Substitutions in a minibinder against an EthD domain-containing protein

The target is an EthD domain-containing protein with this sequence: MIRMLFCLHRLPSLSLAEFQTYWLETHAPLVARHAPAIGLALYRQHHRLDDPVLGALLKGRRTDGAFDGVAELGWNSEADLLGGGSDPARRAANRALFEDEQRFIDLACSPIFFARSHTIVGD

We start from this minibinder: SEEELEKEVDEKLEKLGGYGILYDFAEYYAIAKGDEEKVKKLAQAVLESKSPEELLEKIEEITK

Structure prediction before any mutation:
């Protein structure tokens, strides 16, 4: 499975809570509706925790510039990711998702990359 | 208008039959950076291309 990891910084106008609420309650259903059209087989949201005990464990590590969350998308194959290349339904779905991302994500500073996952411990 | 240009680009990408997703992602990045000049170059590259391979080459040059 090909993964895409989208490492998010929220718009400066949003609190972390406002960002997390929009992401899970507004954006996530939109992704779910468009998943078939873009060939998406997996979508996970990793929301940053602000727990003081967990944060204290990271003293001595570099945490400056930490993301507000990470979106994890997955496709079973490159063919599923690319589709027909110019299929109008896929392109319209991707455009709708990109337009919604602009409402809550600071896209200029939110890096994105493709990855393969290797599970060493866990499921 | 911008709407008319978007429709022309969409129609042309359908006829070319390939690399529309590459164009879309390049456009999204240019928009996110506020690079209006690159957005225009990408749209023009679609309209000028006569094959999917030509489009790929133009996008790669614009996004270097």
């Amino acid at each position: 499975m090909i993964r895409m990891l989208f490492c998010l910084h929220r718009l400066p106008s949003l609190s972390l809570a406002e960002f997390q609420t929009y992401w899970l309650e507004t954006h996530a259903p939109l992704v779910a509706r468009h998943a078939p059209a873009i060939g998406l087989a997996l979508y996970r949201q990793h929301h940053r925790l602000d727990d003081p005990v967990l944060g204290a464990l990271l003293k001595g590590r570099r945490t400056d510039g930490a993301f507000d969350g990470v979106a994890e998308l997955g496709w079973n194959s490159e063919a599923d990711l690319l589709g027909g290349g110019s299929d109008p339904a896929r392109r319209a779905a991707n455009r709708a998702l990109f337009e919604d991302e602009q409402r809550f994500i600071d896209l200029a500073c939110s890096p994105i990359f493709f990855a393969r996952s290797h599970t060493i411990v866990g499921d | 208008s911008e709407e008319e240009l978007e429709k022309e680009v969409d129609e042309k990408l359908e006829k070319l039959g390939g690399y529309g997703i590459l164009y879309d992602f390049a456009e999204y990045y240019a928009i996110a950076k506020g690079d209006e000049e690159k957005v225009k170059k990408l749209a023009q590259a679609v309209l000028e291309s006569k094959s999917p391979e030509e489009l790929l080459e133009k996008i790669e040059e614009i996004t270097k």

All the structures and binding effects that follow are computed predictions, not measurements.

Our first design makes four substitutions in the starting binder, which serves as the reference: D10->N, L13->S, D24->E and Y28->S. The predicted effect is strongly negative. In the reference, D10 forms salt bridges with target R91 and R95, L13 and D24 lie against that same R91, and Y28 rests on target N94 and F98. The variant has no reliable placement on the target, plausibly because a negative charge and considerable packing surface disappear together.

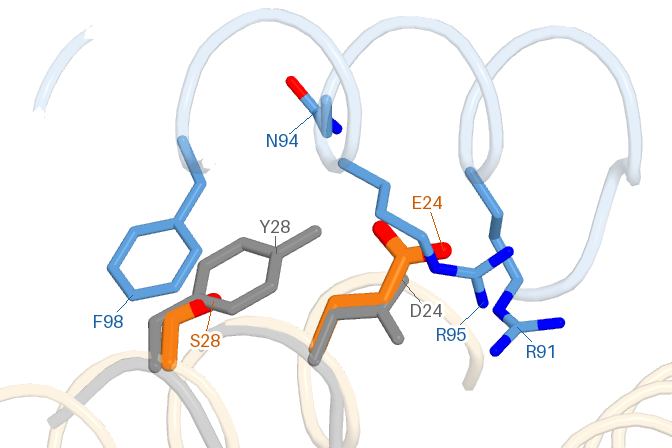
Binder Y28->S and D24->E are shown near target R91, N94, R95 and F98, with old side chains gray, new ones orange and target residues blue. In every panel, a dashed line is a polar contact in that particular model; the description keeps to bonds found in a majority of the models.

Next we take L22->Y and E60->M, and this design is predicted to bind much more tightly. In the binder's second helix, L22 has no lasting contact, whereas the larger tyrosine reaches target L82. Position 60 makes no steady contact with either side chain. The binder also shifts: its D24 gains a salt bridge to target R90 and its G20 a backbone hydrogen bond to target G84, while its E14 loses its packing against target P88. The tyrosine is the likelier contributor, but it is not tested alone here. Both substitutions enter the new reference.

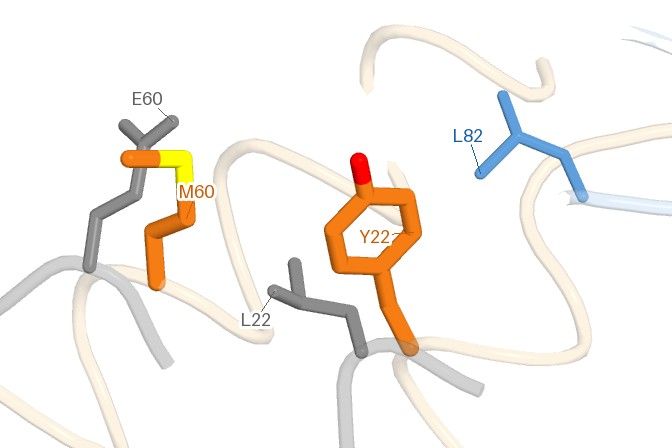
Binder L22->Y and E60->M are shown with target L82.

With L13->R and D24->F, predicted binding is much weaker. In the reference, L13 leans on target S86, and D24 pairs with target R90 and R91. Removing an acid and adding a positive charge near those arginines probably makes a poor electrostatic match, and no dependable bound arrangement emerges.

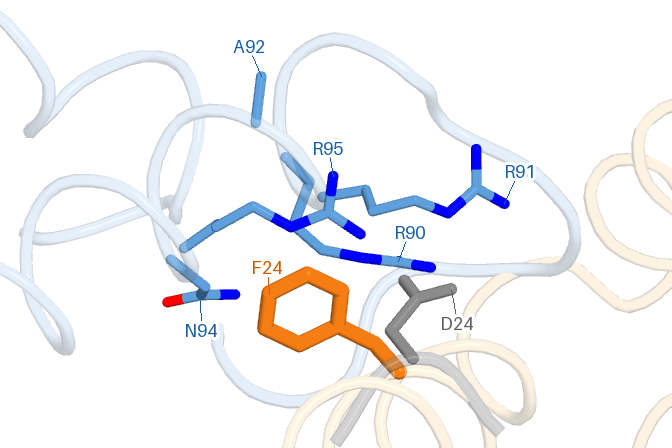
Binder D24->F appears beside target R90, R91, N94 and R95.

Now consider I21->F with Y28->G. The predicted effect is large and negative. Binder I21 normally fits against target L82 and R90, and binder Y28 against target N94 and R95, but the variant's position is uncertain. Phenylalanine may fit the first site badly, while glycine removes the ring from the second and tends to loosen a helix.

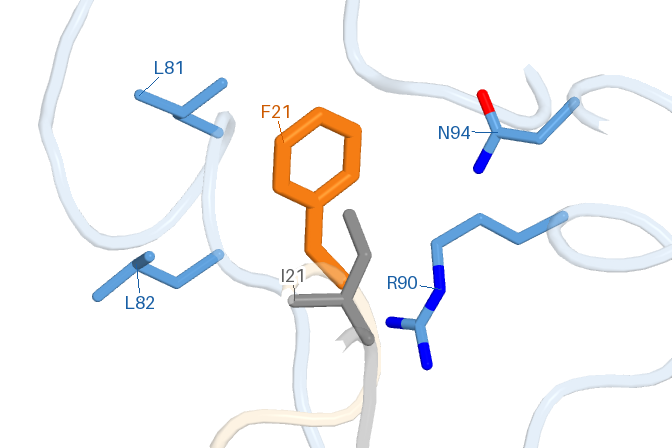
Binder I21->F is drawn among target L81, L82, R90 and N94.

In the binder's first helix, D10->H and L13->V give a design predicted to bind far more weakly. Histidine is a poor stand-in for the acid that pairs with target R91, and valine is shorter than the leucine touching target S86, as well as less comfortable in a helix. With no trustworthy complex to inspect, either could be responsible.

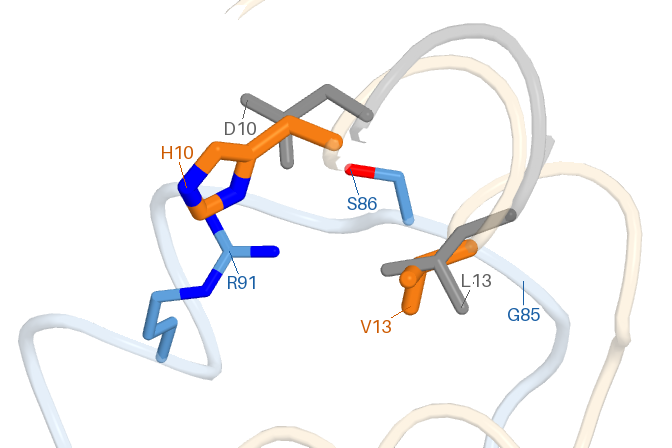
Here are binder D10->H and L13->V with target G85, S86 and R91.

At the start of the second helix we try G20->Q and I21->Y, and the predicted effect is sharply negative. The reference brings G20 close enough to hydrogen-bond to target G84, backbone to backbone, with I21 resting on target L82 and R90. Bulkier side chains may prevent that close approach, although the variant cannot be placed well enough to tell.

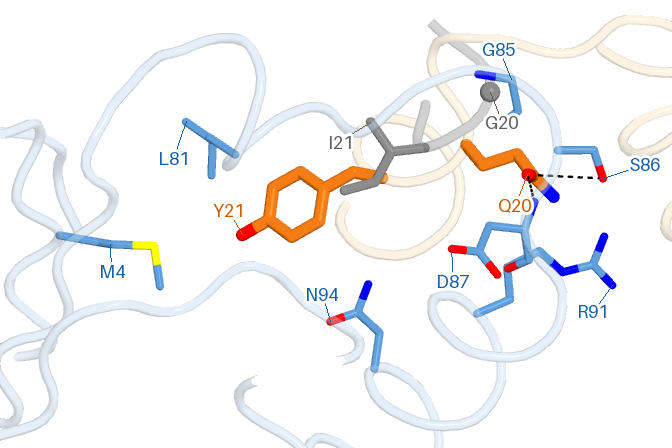
Binder G20->Q and I21->Y appear with target residues including L81, G85, S86 and R91.

The next design combines E14->D, Y22->R, D24->I and Y28->Q. It is predicted to bind much more weakly, with no well-defined complex. Binder E14 only grazes the target, so the others look more consequential. Arginine replaces the ring on hydrophobic target L82, isoleucine cannot form salt bridges with target R90 and R91, and glutamine offers target N94 and R95 less surface than tyrosine.

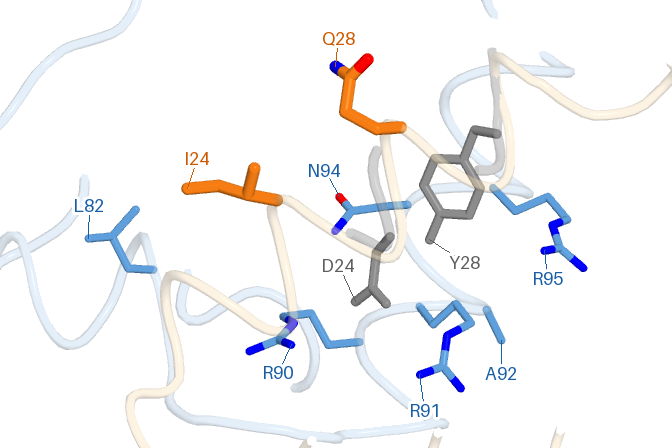
Binder D24->I and Y28->Q are seen with target L82, R90, R91, N94 and R95.

What about D24->E together with Y28->G? The predicted effect is strongly negative. Glutamate keeps the charge that pairs with target R90 and R91 but carries it farther out, and glycine leaves no side chain to meet target N94 and R95. The binder finds no convincing position. Since the tyrosine goes too, we cannot conclude that glutamate itself is harmful.

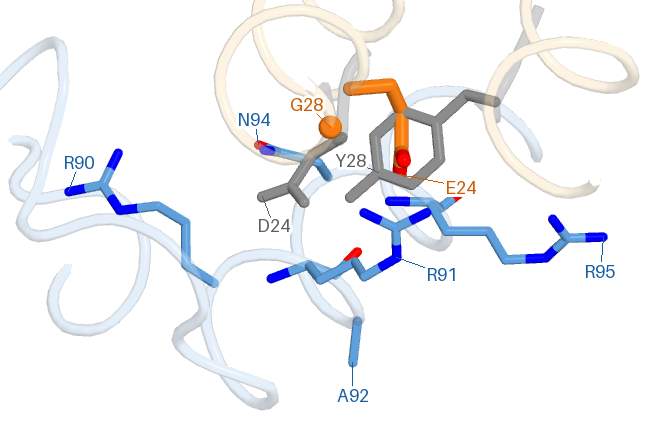
This view shows binder D24->E and Y28->G with target R90, R91, N94 and R95.

Pairing L13->K with E27->D makes predicted binding far weaker. In the reference, L13 touches target S86 and E27 forms a salt bridge with target R95. Lysine may be repelled by the nearby target arginines, and the shorter aspartate may not reach its partner. Both are inferences, as the new contacts are unresolved.

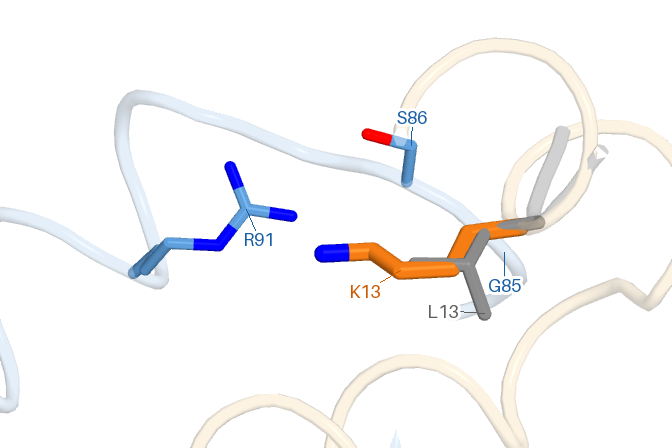
Binder L13->K is shown beside target G85, S86 and R91.

We turn to E14->I, G17->Y, G20->Q and Y28->H, whose predicted effect is heavily negative. Binder E14 and G17 only brush the target loop around G85, yet a large ring replacing glycine could distort the binder's own loop. The design also alters the glycine bonded to target G84 and shrinks the ring against target N94 and R95. No clear binding arrangement remains to help separate these effects.

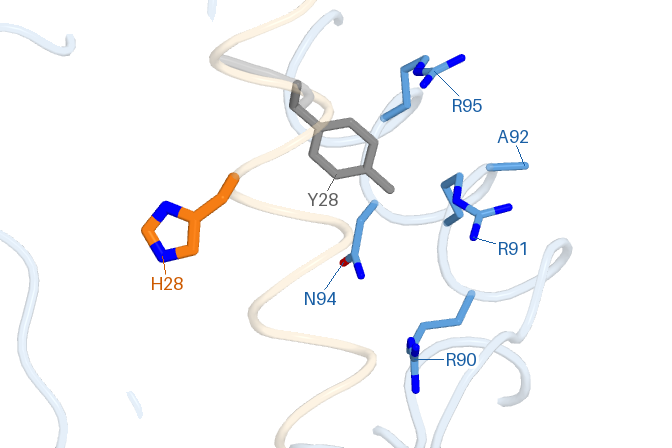
Binder Y28->H is drawn with target R90, R91, N94 and R95.

A design carrying E14->Q and Y28->T is predicted to bind much more weakly. Position 14 stays in glancing contact, now with target S86 and P88. Threonine sits against target R95 and F98, where tyrosine meets N94 and R95, and binder G20 loses its backbone bond to target G84. A small side chain can evidently touch this patch, but perhaps cannot seat the helix as tyrosine does.

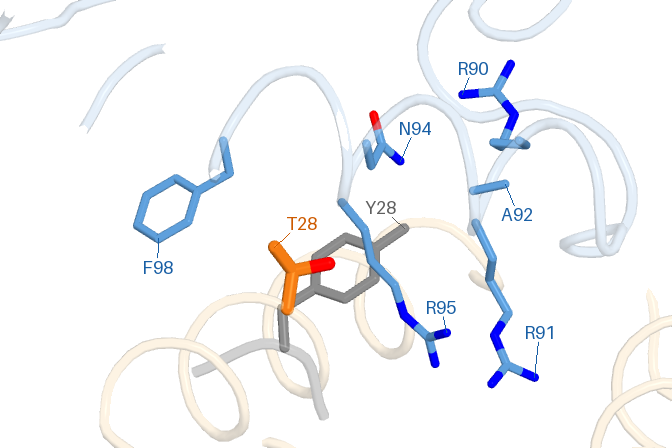
Binder Y28->T appears with target residues including N94, R95 and F98.

Now we make G18->N, Y29->H, K33->T and A43->R. The predicted effect is positive, and this design becomes the reference. In the binder's loop, G18 only skims target G84 and G85, whereas N18 makes a backbone hydrogen bond with target S86. Position 29 gives up its packing on target F98, and positions 33 and 43 have no steady contact before or after.

The binder shifts as well. Its D10 regains target R95, its E14 returns to target P88, and its G20 switches backbone partner from target G84 to G85. Meanwhile, binder L13 stops packing against target S86, and binder D24 loses its salt bridge to target R90. A better fit between the loops may explain the gain, though no one substitution can take the credit.

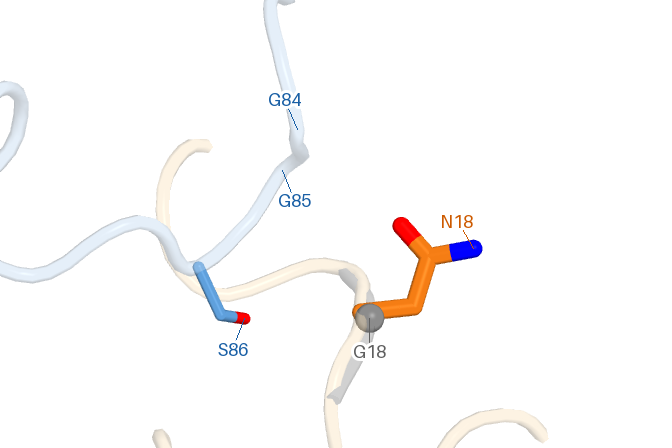
Binder G18->N is shown alongside target G84, G85 and S86.

For I21->P with Y28->F, the predicted effect is strongly negative. Binder I21 contacts target L81 and L82 and hydrogen-bonds to the backbone of target G85. Proline, which has no backbone amide hydrogen, keeps only the L82 contact, and neighbouring binder G20 loses its bonds to target G85 and S86. Phenylalanine still covers target N94 and F98 but lacks tyrosine's hydrogen bond to the target R95 backbone. New contacts, including a salt bridge from binder E27 to target R91, apparently do not compensate.

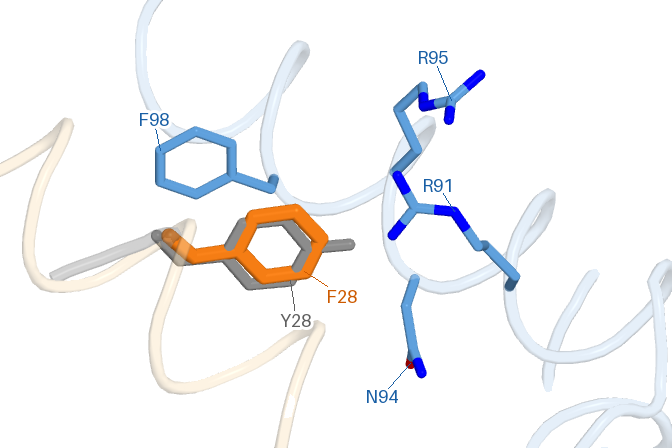
Here is binder Y28->F with target R91, N94, R95 and F98.

The combination of Y22->L, E27->D, E48->D and P52->S is predicted to bind more weakly. In this reference Y22 touches target L82 only lightly, and leucine loses even that. The other positions make no lasting contact, while binder L13 and I21 actually gain interactions. The direction agrees with the earlier result at position 22, but the contacts do little to explain it.

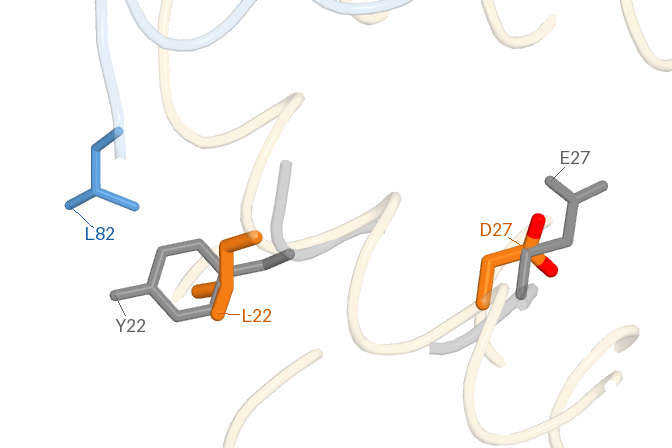
Binder Y22->L and E27->D are drawn with target L82.

Take L13->E, E14->Q, N18->S and G20->A: predicted binding is far weaker. In the reference, L13 and E14 rest on target R91 and P88, respectively, while N18 and G20 hydrogen-bond to the target loop at G85 and S86. Even alanine's methyl group might crowd that junction, but with four changes and no secure placement, the cause stays open.

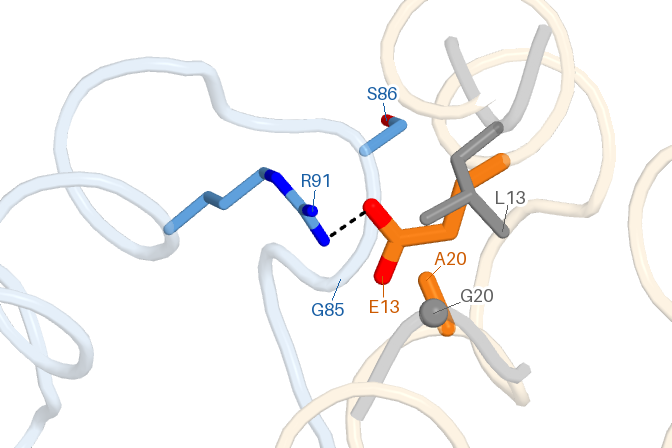
Binder G20->A and L13->E appear near target G85, S86 and R91.

With E14->Y and Y28->G, we get a large negative predicted effect. The new tyrosine at 14 preserves the contact with target P88. Glycine at 28, however, hardly reaches target F98, and it loses both the packing against target N94 and the hydrogen bond to target R95. The missing side chain at 28 is therefore the more likely cause.

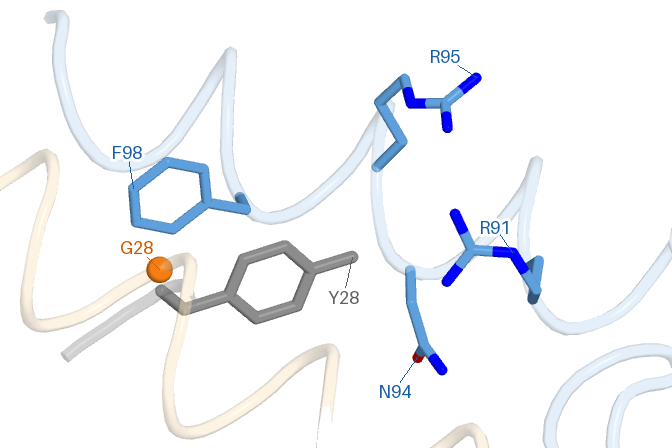
Binder Y28->G is seen with target R91, N94, R95 and F98.

Another design brings together G17->P, Y19->F, D24->L and Y28->S, and it is predicted to bind much more weakly. Binder G17 and Y19 make only faint contact around target S86, though proline could reshape their loop. Leucine cannot keep the salt bridge to target R91, and serine is probably too small to span target N94 and F98. The variant's place on the target is undetermined.

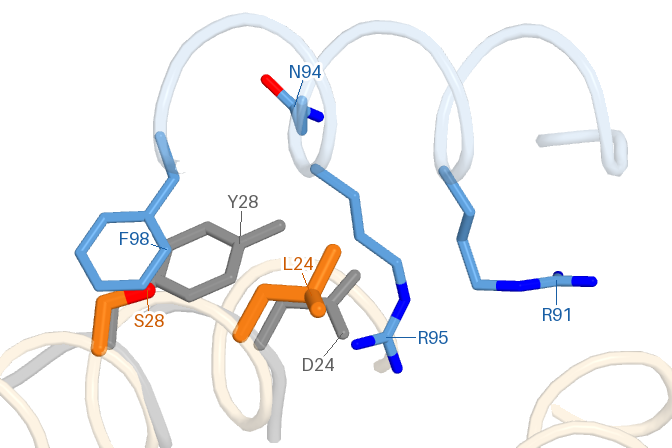
Binder Y28->S and D24->L are shown with target R91, N94, R95 and F98.

The best design overall thus carries L22->Y, E60->M, G18->N, Y29->H, K33->T and A43->R. It has a confidently modelled interface and is predicted to bind much more tightly than the starting binder.

Its sequence is: SEEELEKEVDEKLEKLGNYGIYYDFAEYHAIATGDEEKVKKLRQAVLESKSPEELLEKIMEITK

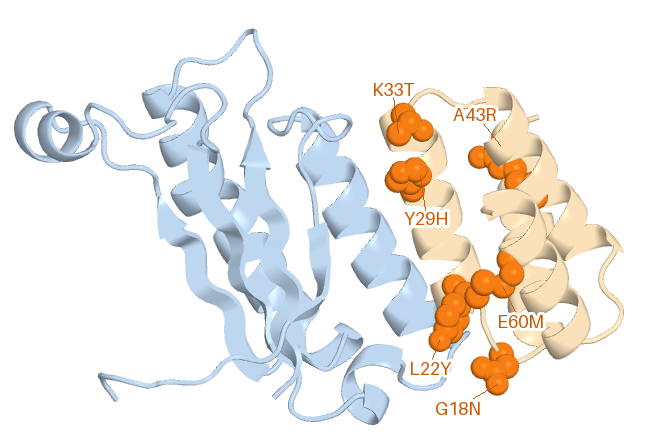
The whole final complex shows the target in pale blue and the binder in pale orange, with side chains that differ from the start as orange spheres.

So what does this target want from a binder? Because substitutions always come in groups here, each preference is an inference. The predictions favor acids at binder positions 10 and 24, facing target R91 and, for position 10, R95 as well, with binder L13 packed alongside. They favor a close backbone fit to target G85 and S86, supplied by binder N18, G20 and I21, whose hydrophobic side chain also covers target L81 and L82. At binder position 28 they favor tyrosine, which both packs against target N94 and F98 and hydrogen-bonds to the target R95 backbone.

Tyrosine at binder position 22 may help at the edge, and binder E14 rests on target P88. Binder I31 and A32 add hydrophobic contacts with target F98 and L107, though neither is varied. The changes to avoid, as far as the predictions go, are removing the acids at 10 and 24, placing a positive charge at 13, putting bulk or proline into the 20 and 21 pair, and giving up the tyrosine at 28.